# Shaping a nanobody against a DUF5615 family PIN-like protein

The starting design is a nanobody (VHH) of 125 residues with no reliably predicted position on its target, a DUF5615 family PIN-like protein from Planctomycetota.

Target sequence: MGMTLRYLLDENQRGVLWHVIQRHNARGIDPIDAVRVGDVPELPLGSDDATILRWAEREERILVTFDRSSMSQHLVEHQAAGNHCPGIFLVLSDSKPVNVVTFLVLAAYASESSEWRDWIKYVD

Starting nanobody: QVQLQESGGGTVQPGGSLKLSCSAAPEIASSLKVMGWFRQAPGQEREFVAGIVLFDDFTYYADSVKGRFTISRDNAMNAVYLQMNSVKAEDTAVYYCAAGIRVRNLSPAEYYDYWGQGTQVTVSS

Backbone model:
């Protein structure tokens, strides 16, 4: 059984989580599929949350984001427009990147994508 | 066991005000992520009134109450309130407190894990 989840990262810092993911994947064991805002042509840096959510739904990627206080509003507005969210993993500010990657791997290989639909899950 | 307890219901004249309260039992309080109010009038289905996300205090209202009702919370008490202003006859209903352990859309009743017993609000002239 392969990986069940794919991710879209929206980081507002040096990309520390991104680099830890890349090092994890380079090991070749339980790789995870992640892309990030700024590297996707449709999602340049500074893309608004509504655009990010719509893209994430279309591409069936769980949004991994940091400390976005307006995300609940954007999710409600997204759903009010008739859309759904594959899931949002909100990474808390004191989380260690290696622990976050451990969670992302576990979720990708040990959960079903439907479990996260329309849910903001806090990751610490 | 009572896990959510509503209070504050009663009779109020049209145009008046009333404040409902809901407190969560300590056993569930730390797990809650959202709280909300629903109502059910005789012969009608239960409908969403207002909700709040406890992490960021995001609030959302049904169109029928927007501008008249305000949901708020007490940071210390694991309690939410519904301030009902400019009440109308159409607001007559049993009001239910609801709470959920996951942050999702606030309006679908199926996203709430705990429900109170309800408190009657009657708007009569």
């Amino acid at each position: 059984m392969g990986m069940t989840l794919r991710y879209l990262l929206d980081e507002n810092q040096r990309g520390v989580l991104w680099h830890v993911i890349q090092r994890h994947n380079a090991r070749g064991i339980d790789p995870i599929d992640a892309v990030r805002v700024g590297d996707v042509p449709e999602l340049p840096l500074g893309s608004d949350d509504a655009t990010i959510l719509r893209w994430a739904e279309r591409e069936e990627r769980i949004l991994v984001t940091f400390d976005r206080s307006s995300m609940s509003q954007h999710l409600v507005e997204h759903q009010a427009a008739g859309n759904h969210c594959p899931g949002i993993f909100l990474v808390l500010s004191d989380s260690k990147p290696v622990n976050v990657v451990t969670f992302l791997v576990l979720a990708a290989y040990a959960s079903e994508s439907s479990e996260w639909r329309d849910w903001i899950k806090y990751v610490d | 066991q009572v896990q959510l307890q509503e209070s504050g219901g009663g009779t109020v004249q049209p145009g008046g005000s009333l404040k409902l309260s809901c407190s969560a039992a300590p056993e569930i309080a730390s797990s809650l992520k959202v709280m909300g109010w629903f109502r059910q009038a005789p012969g009608q289905e239960r409908e969403f009134v207002a909700g709040i996300v406890l992490f960021d205090d995001f609030t959302y209202y049904a169109d029928s109450v927007k501008g008249r009702f305000t949901i708020s919370r007490d940071n210390a008490m694991n309690a939410v309130y519904l301030q009902m202003n400019s009440v109308k006859a159409e607001d007559t209903a049993v009001y239910y407190c609801a709470a959920g352990i996951r942050v999702r859309n606030l309006s679908p009743a199926e996203y709430y894990d705990y429900w109170g017993q309800g408190t009657q609000v009657t708007v009569s002239s």

Every structure and every effect on binding described here comes from computation, not experiment. Each variant is built on the best design so far, the incumbent, and compared with it. Swaps are always in the binder, whose numbering is sequential rather than antibody-specific.

## Variant 1

Swapping F to L at position 55 and D to H at position 56 makes predicted binding weaker. CDR2 loses a phenyl ring and a negative charge, but neither design docks convincingly, so contacts cannot explain the decline.

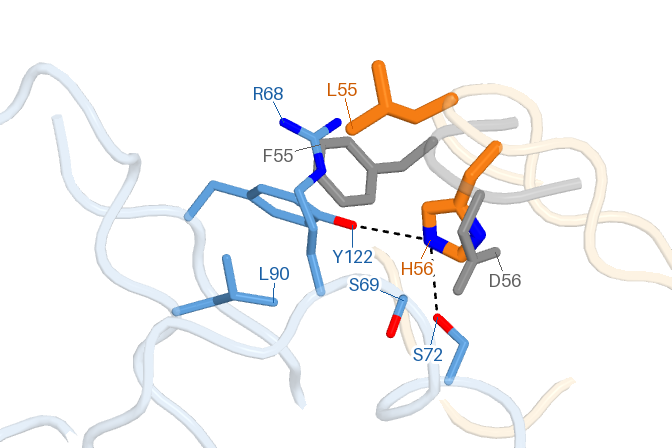
F to L at position 55 and D to H at position 56, old side chains gray and new orange, with target R68, S72 and Y122 in blue. Throughout, dashed lines are the polar contacts of just the one model drawn; some don't hold up in repeat predictions, and the text doesn't count them.

## Variant 2

The predicted affinity conferred by F to I at position 58 and R to D at position 102 trails that of the incumbent. One swap removes a CDR2 ring and the other reverses a CDR3 charge. Placement remains uncertain, leaving the cause open.

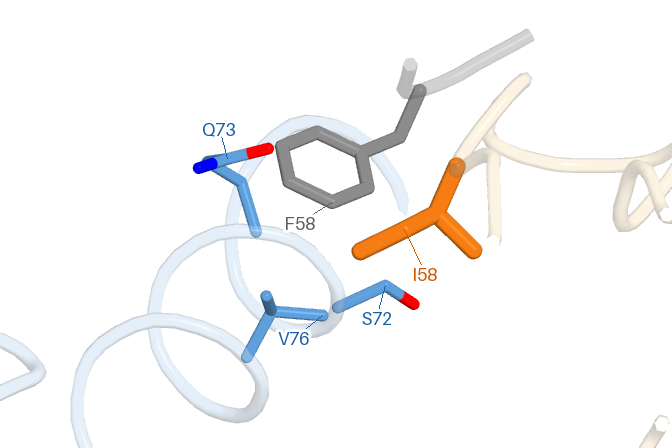
F to I at position 58, with target S72, Q73 and V76.

## Variant 3

Consider D to A at position 56, F to T at position 58 and R to S at position 104: together they weaken predicted affinity. These CDR2 and CDR3 side chains all shrink, with no dependable interface to interpret. The starting design remains the incumbent.

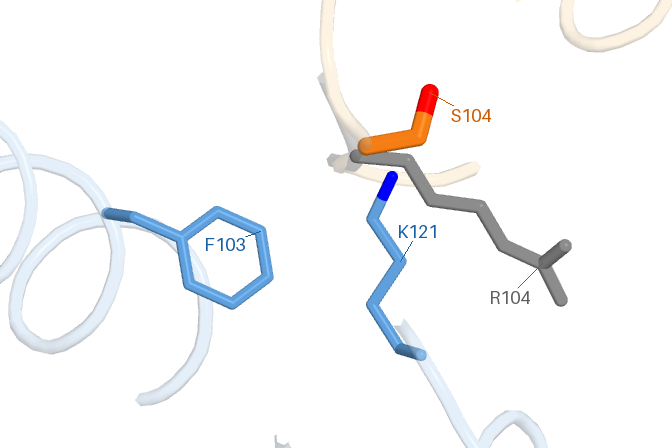
R to S at position 104, with target F103 and K121 and the old binder superposed on the new pose.

## Variant 4

With F to I at position 55 and N to G at position 105, the binder's predicted affinity rises sharply. A defined complex appears. In CDR2, I55 rests against the target's strand residue Y122, while G105 in CDR3 grazes target V76, Q79 and D118.

Isoleucine offers a compact nonpolar surface to the tyrosine ring, and glycine may let CDR3 approach where asparagine would crowd it. Either swap could be responsible, and both pass into the new incumbent.

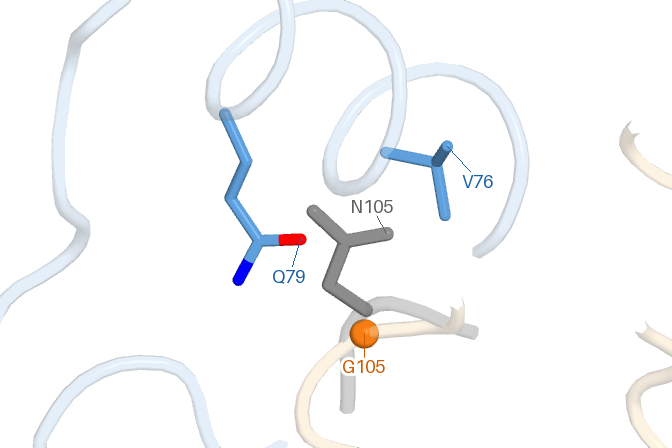
N to G at position 105, with target V76 and Q79.

## Variant 5

Swapping V to Q at position 53 and D to Y at position 56 is predicted to disfavor complex formation strongly. In the incumbent's CDR2, V53 lies against the target's helical S72, and D56 hydrogen bonds to it. The variant has no settled placement, perhaps because the larger side chains do not fit around this serine.

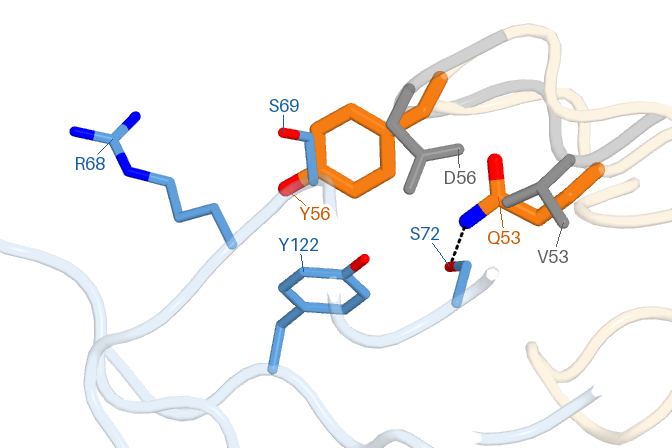
V to Q at position 53 and D to Y at position 56, with target S69, S72 and Y122.

## Variant 6

Swapping V to P at position 53, R to L at position 102 and R to G at position 104 makes predicted binding much weaker. Both CDR3 arginines originally lie against target W119. R104 also touches target D118 and hydrogen bonds with target Q79 and the E115 backbone.

Reliable docking disappears. Losing the arginines' packing is a plausible cause, though proline may also distort CDR2 beside target S72.

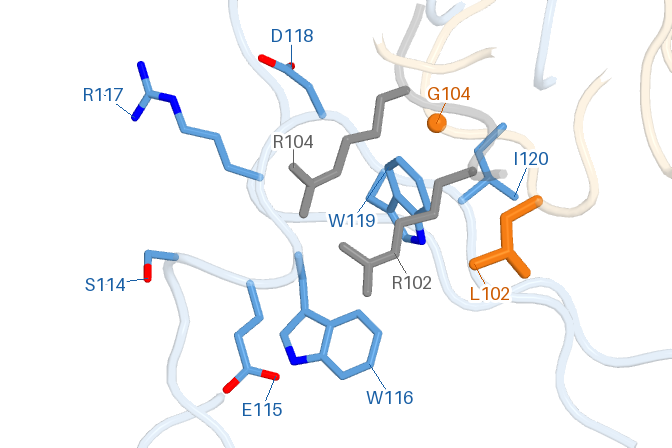
R to L at position 102 and R to G at position 104, with target E115, D118 and W119.

## Variant 7

The modelled affinity conferred by D to E at position 56 and L to E at position 106 falls far short of the incumbent's. D56's hydrogen bond to target S72 and L106's packing against target V76 give way to an uncertain pose. Glutamate keeps the charge at position 56 but may overreach, while at position 106 it brings charge to a nonpolar contact.

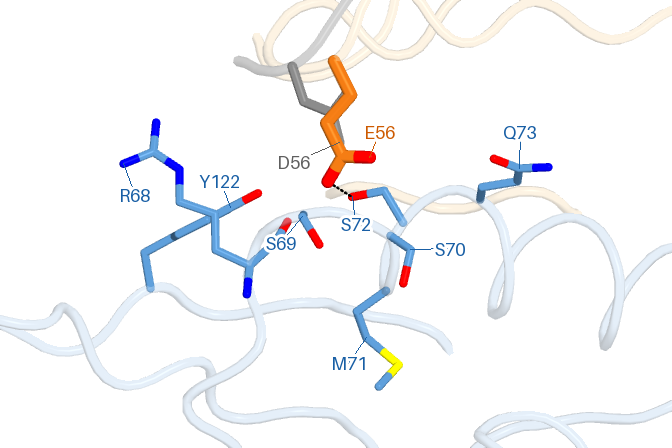
D to E at position 56, with target R68, S72 and Y122.

## Variant 8

Consider I to Y at position 55 and F to L at position 58: the pair greatly weakens predicted affinity. The incumbent sets I55 against target Y122 and F58 across target S72, Q73 and V76, whereas the variant cannot be placed with confidence. Tyrosine may be too bulky, or leucine may cover too little of the helix in this pose.

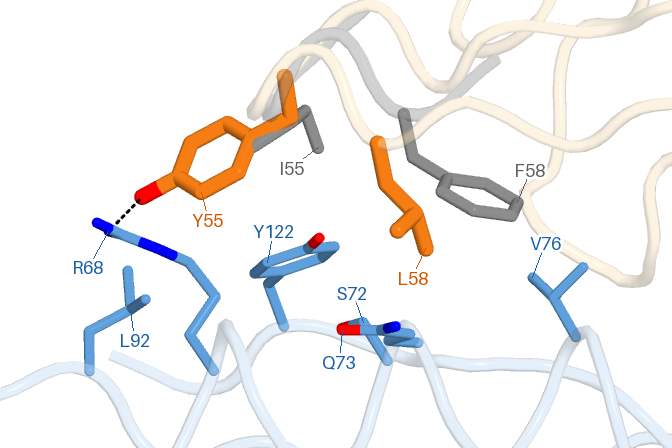
I to Y at position 55 and F to L at position 58, with target S72, Q73, V76 and Y122.

## Variant 9

With V to T at position 103 and L to F at position 106, predicted affinity falls. Local CDR3 contacts survive: T103 keeps valine's packing and backbone hydrogen bond with target I120, and F106 still meets target V76.

Elsewhere, however, D56 loses its hydrogen bond to target S72, and R104 its bond to the target's E115 backbone. Added polarity or bulk seems to disturb the fit beyond the swapped sites.

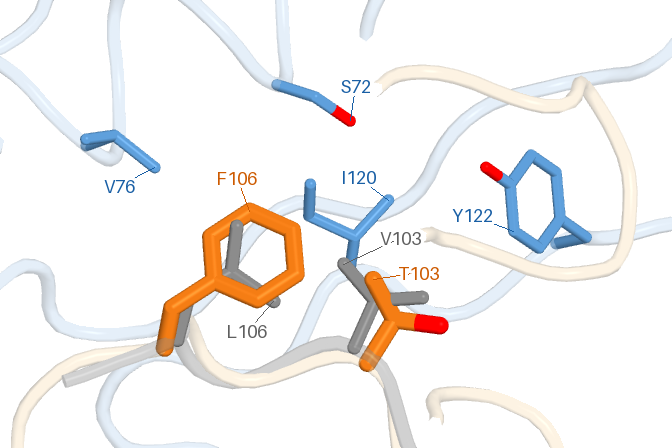
V to T at position 103 and L to F at position 106, with target V76 and I120.

## Variant 10

Swapping R to M at position 102, V to W at position 103 and R to Y at position 104 is expected to disfavor complex formation heavily. The original segment follows a target strand, with the arginines on W119 and valine pairing backbones with I120. No dependable pose remains, suggesting that large rings obstruct the pairing or that the arginines are hard to replace.

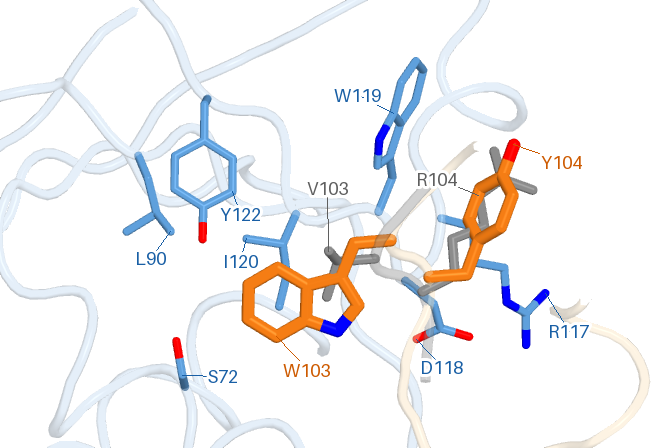
V to W at position 103 and R to Y at position 104, with target D118, W119 and I120.

## Variant 11

Swapping Y to F at position 60 and P to L at position 108 makes predicted binding much stronger. In CDR2, Y60 touches target V76, whereas F60, lacking the hydroxyl, also reaches S72 and Q73. In CDR3, P108 has no consistent partner, but L108 lies against target Q79 and D118.

The pose shifts. Framework F48 gains contact with target V76, V53 meets target Y122, and D56 moves its hydrogen bond from target S72 to Y122. F58 leaves target Q73 and V76. Broader packing plausibly explains the gain, although neither swap is tested alone. This variant becomes the incumbent.

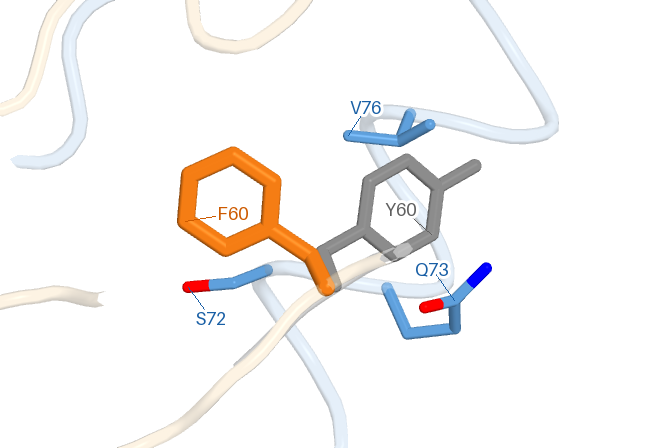
Y to F at position 60, with target S72, Q73 and V76 and the old binder superposed on the new pose.

## Variant 12

The predicted affinity conferred by V to I at position 53, R to F at position 104 and L to M at position 108 lies far below the incumbent's. I53 retains contact with target Y122, while M108 keeps target Q79 and trades D118 for H84.

F104 still meets target W119 but cannot donate arginine's hydrogen bonds to the target backbone at S114, E115 and R117, a likely contributor to the loss. V103 also parts from target Y122, and G105 loses its bond to target Q79.

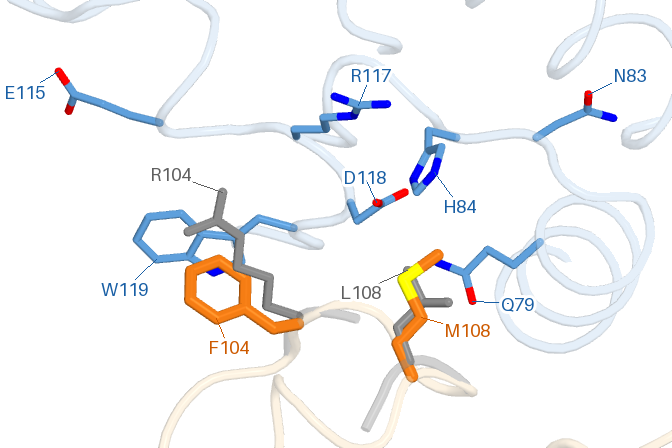
R to F at position 104 and L to M at position 108, with target Q79, H84, E115 and W119.

## Variant 13

Consider G to T at position 105, L to W at position 106 and L to R at position 108: these sharply reduce predicted affinity. The incumbent's G105 backbone hydrogen bonds with target Q79 and D118, L106 nestles against target S72, L75 and V76, and L108 covers target Q79 and D118. Every replacement is larger, and the loss of a defined pose suggests crowding.

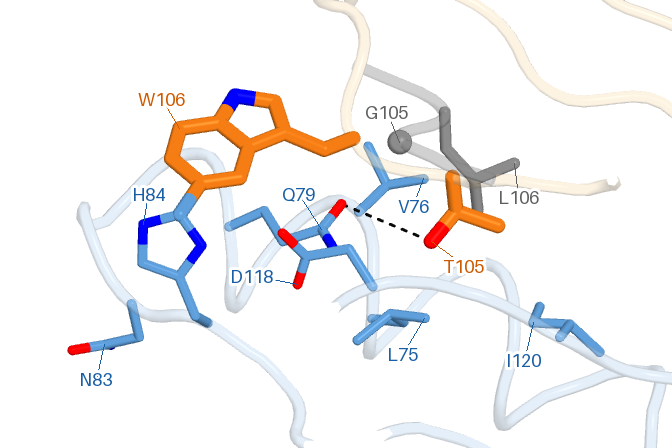
G to T at position 105 and L to W at position 106, with target L75, V76, Q79 and D118.

## Variant 14

With F to Y at position 58, G to L at position 105 and Y to F at position 111, computed affinity falls steeply. Beforehand, F58 rests on target loop residues R68 and S69, and Y111 in CDR3 only brushes target R117 and D118. Afterward, docking is unreliable. Leucine may block the close approach that lets G105 bond with target Q79 and D118, though the other swaps could contribute.

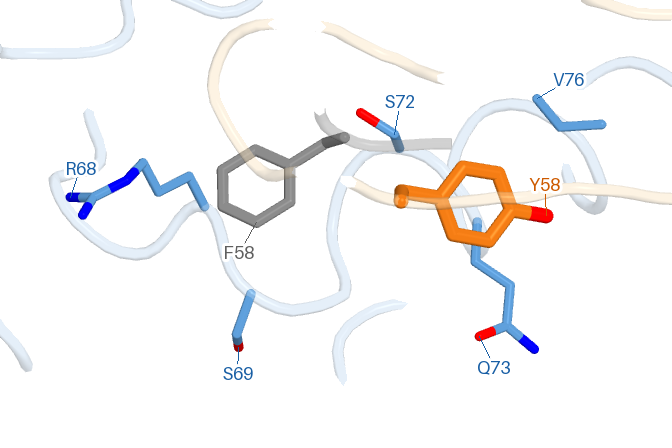
F to Y at position 58, with target R68, S69 and S72.

## Variant 15

Swapping V to I at position 53, F to L at position 58 and S to G at position 107 is predicted to favor complex formation. I53 keeps valine's contact with target Y122, and L58 keeps phenylalanine's with target R68 and S69. In CDR3, G107 retains a backbone hydrogen bond to target Q79 but gives up serine's side-chain bond to it and packing against target V76. L108 also leaves target D118.

These contacts do not explain the gain. I53 and L58 each appeared in an earlier losing combination, a reminder that a group's result cannot judge its members. All three swaps are kept.

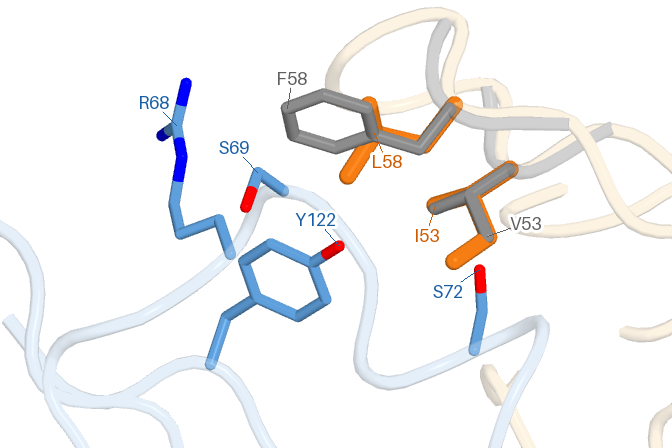
V to I at position 53 and F to L at position 58, with target R68, S69 and Y122.

## Variant 16

Swapping D to F at position 56 and L to H at position 106 makes predicted binding far weaker. Phenylalanine cannot reproduce D56's hydrogen bond to target Y122, and polar histidine probably suits leucine's site on target S72, L75 and V76 poorly. The pose becomes uncertain, and the incumbent stands.

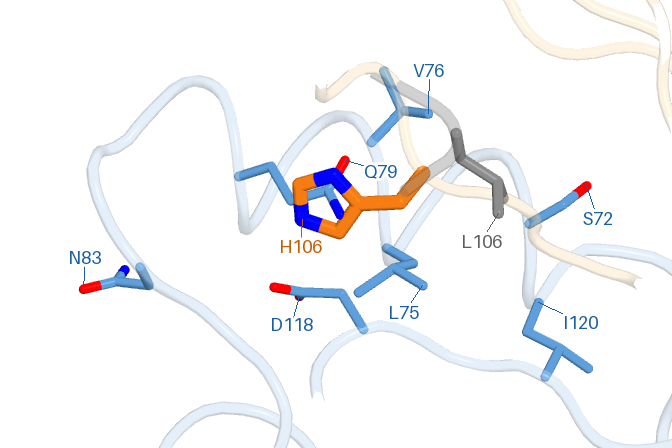
L to H at position 106, with target S72, L75 and V76 and the variant superposed on the earlier design's pose.

## The resulting design

Variant 15 is the best overall, with a confidently modelled interface and far stronger predicted binding than the start. Its new residues are I53, I55, L58, F60, G105, G107 and L108.

Final sequence: QVQLQESGGGTVQPGGSLKLSCSAAPEIASSLKVMGWFRQAPGQEREFVAGIILIDDLTFYADSVKGRFTISRDNAMNAVYLQMNSVKAEDTAVYYCAAGIRVRGLGLAEYYDYWGQGTQVTVSS

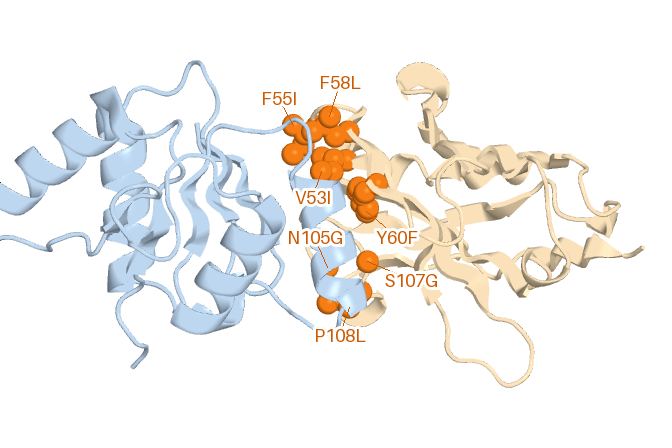
The whole final complex, target pale blue and binder pale orange, with side chains that differ from the start as orange spheres.

## What this target wants from a binder

The predictions favor a CDR3 that combines backbone hydrogen bonds with close aliphatic packing. Compact V103 pairs with target I120. R102 and R104 lie against target W119, with R104 also bonding to the target backbone nearby. Glycines at positions 105 and 107 present their backbones to target Q79, which L108 also touches, and L106 covers target L75 and V76.

In CDR2, the predictions favor isoleucines at positions 53 and 55 and a short hydrogen-bonding aspartate at 56, all around target Y122. Nonpolar L58 meets target R68 and S69, while the F60 ring spans target S72, Q73 and V76. The framework adds F48 against target V76, a Y61 backbone bond to target Q73 and a K66 salt bridge with target E77, though no swap tests these.

The predictions discourage replacing D56 or R104, enlarging positions 103 or 105, and putting charged or aromatic side chains at 106. Each caution rests on combined swaps, so the cost of any single change remains an inference.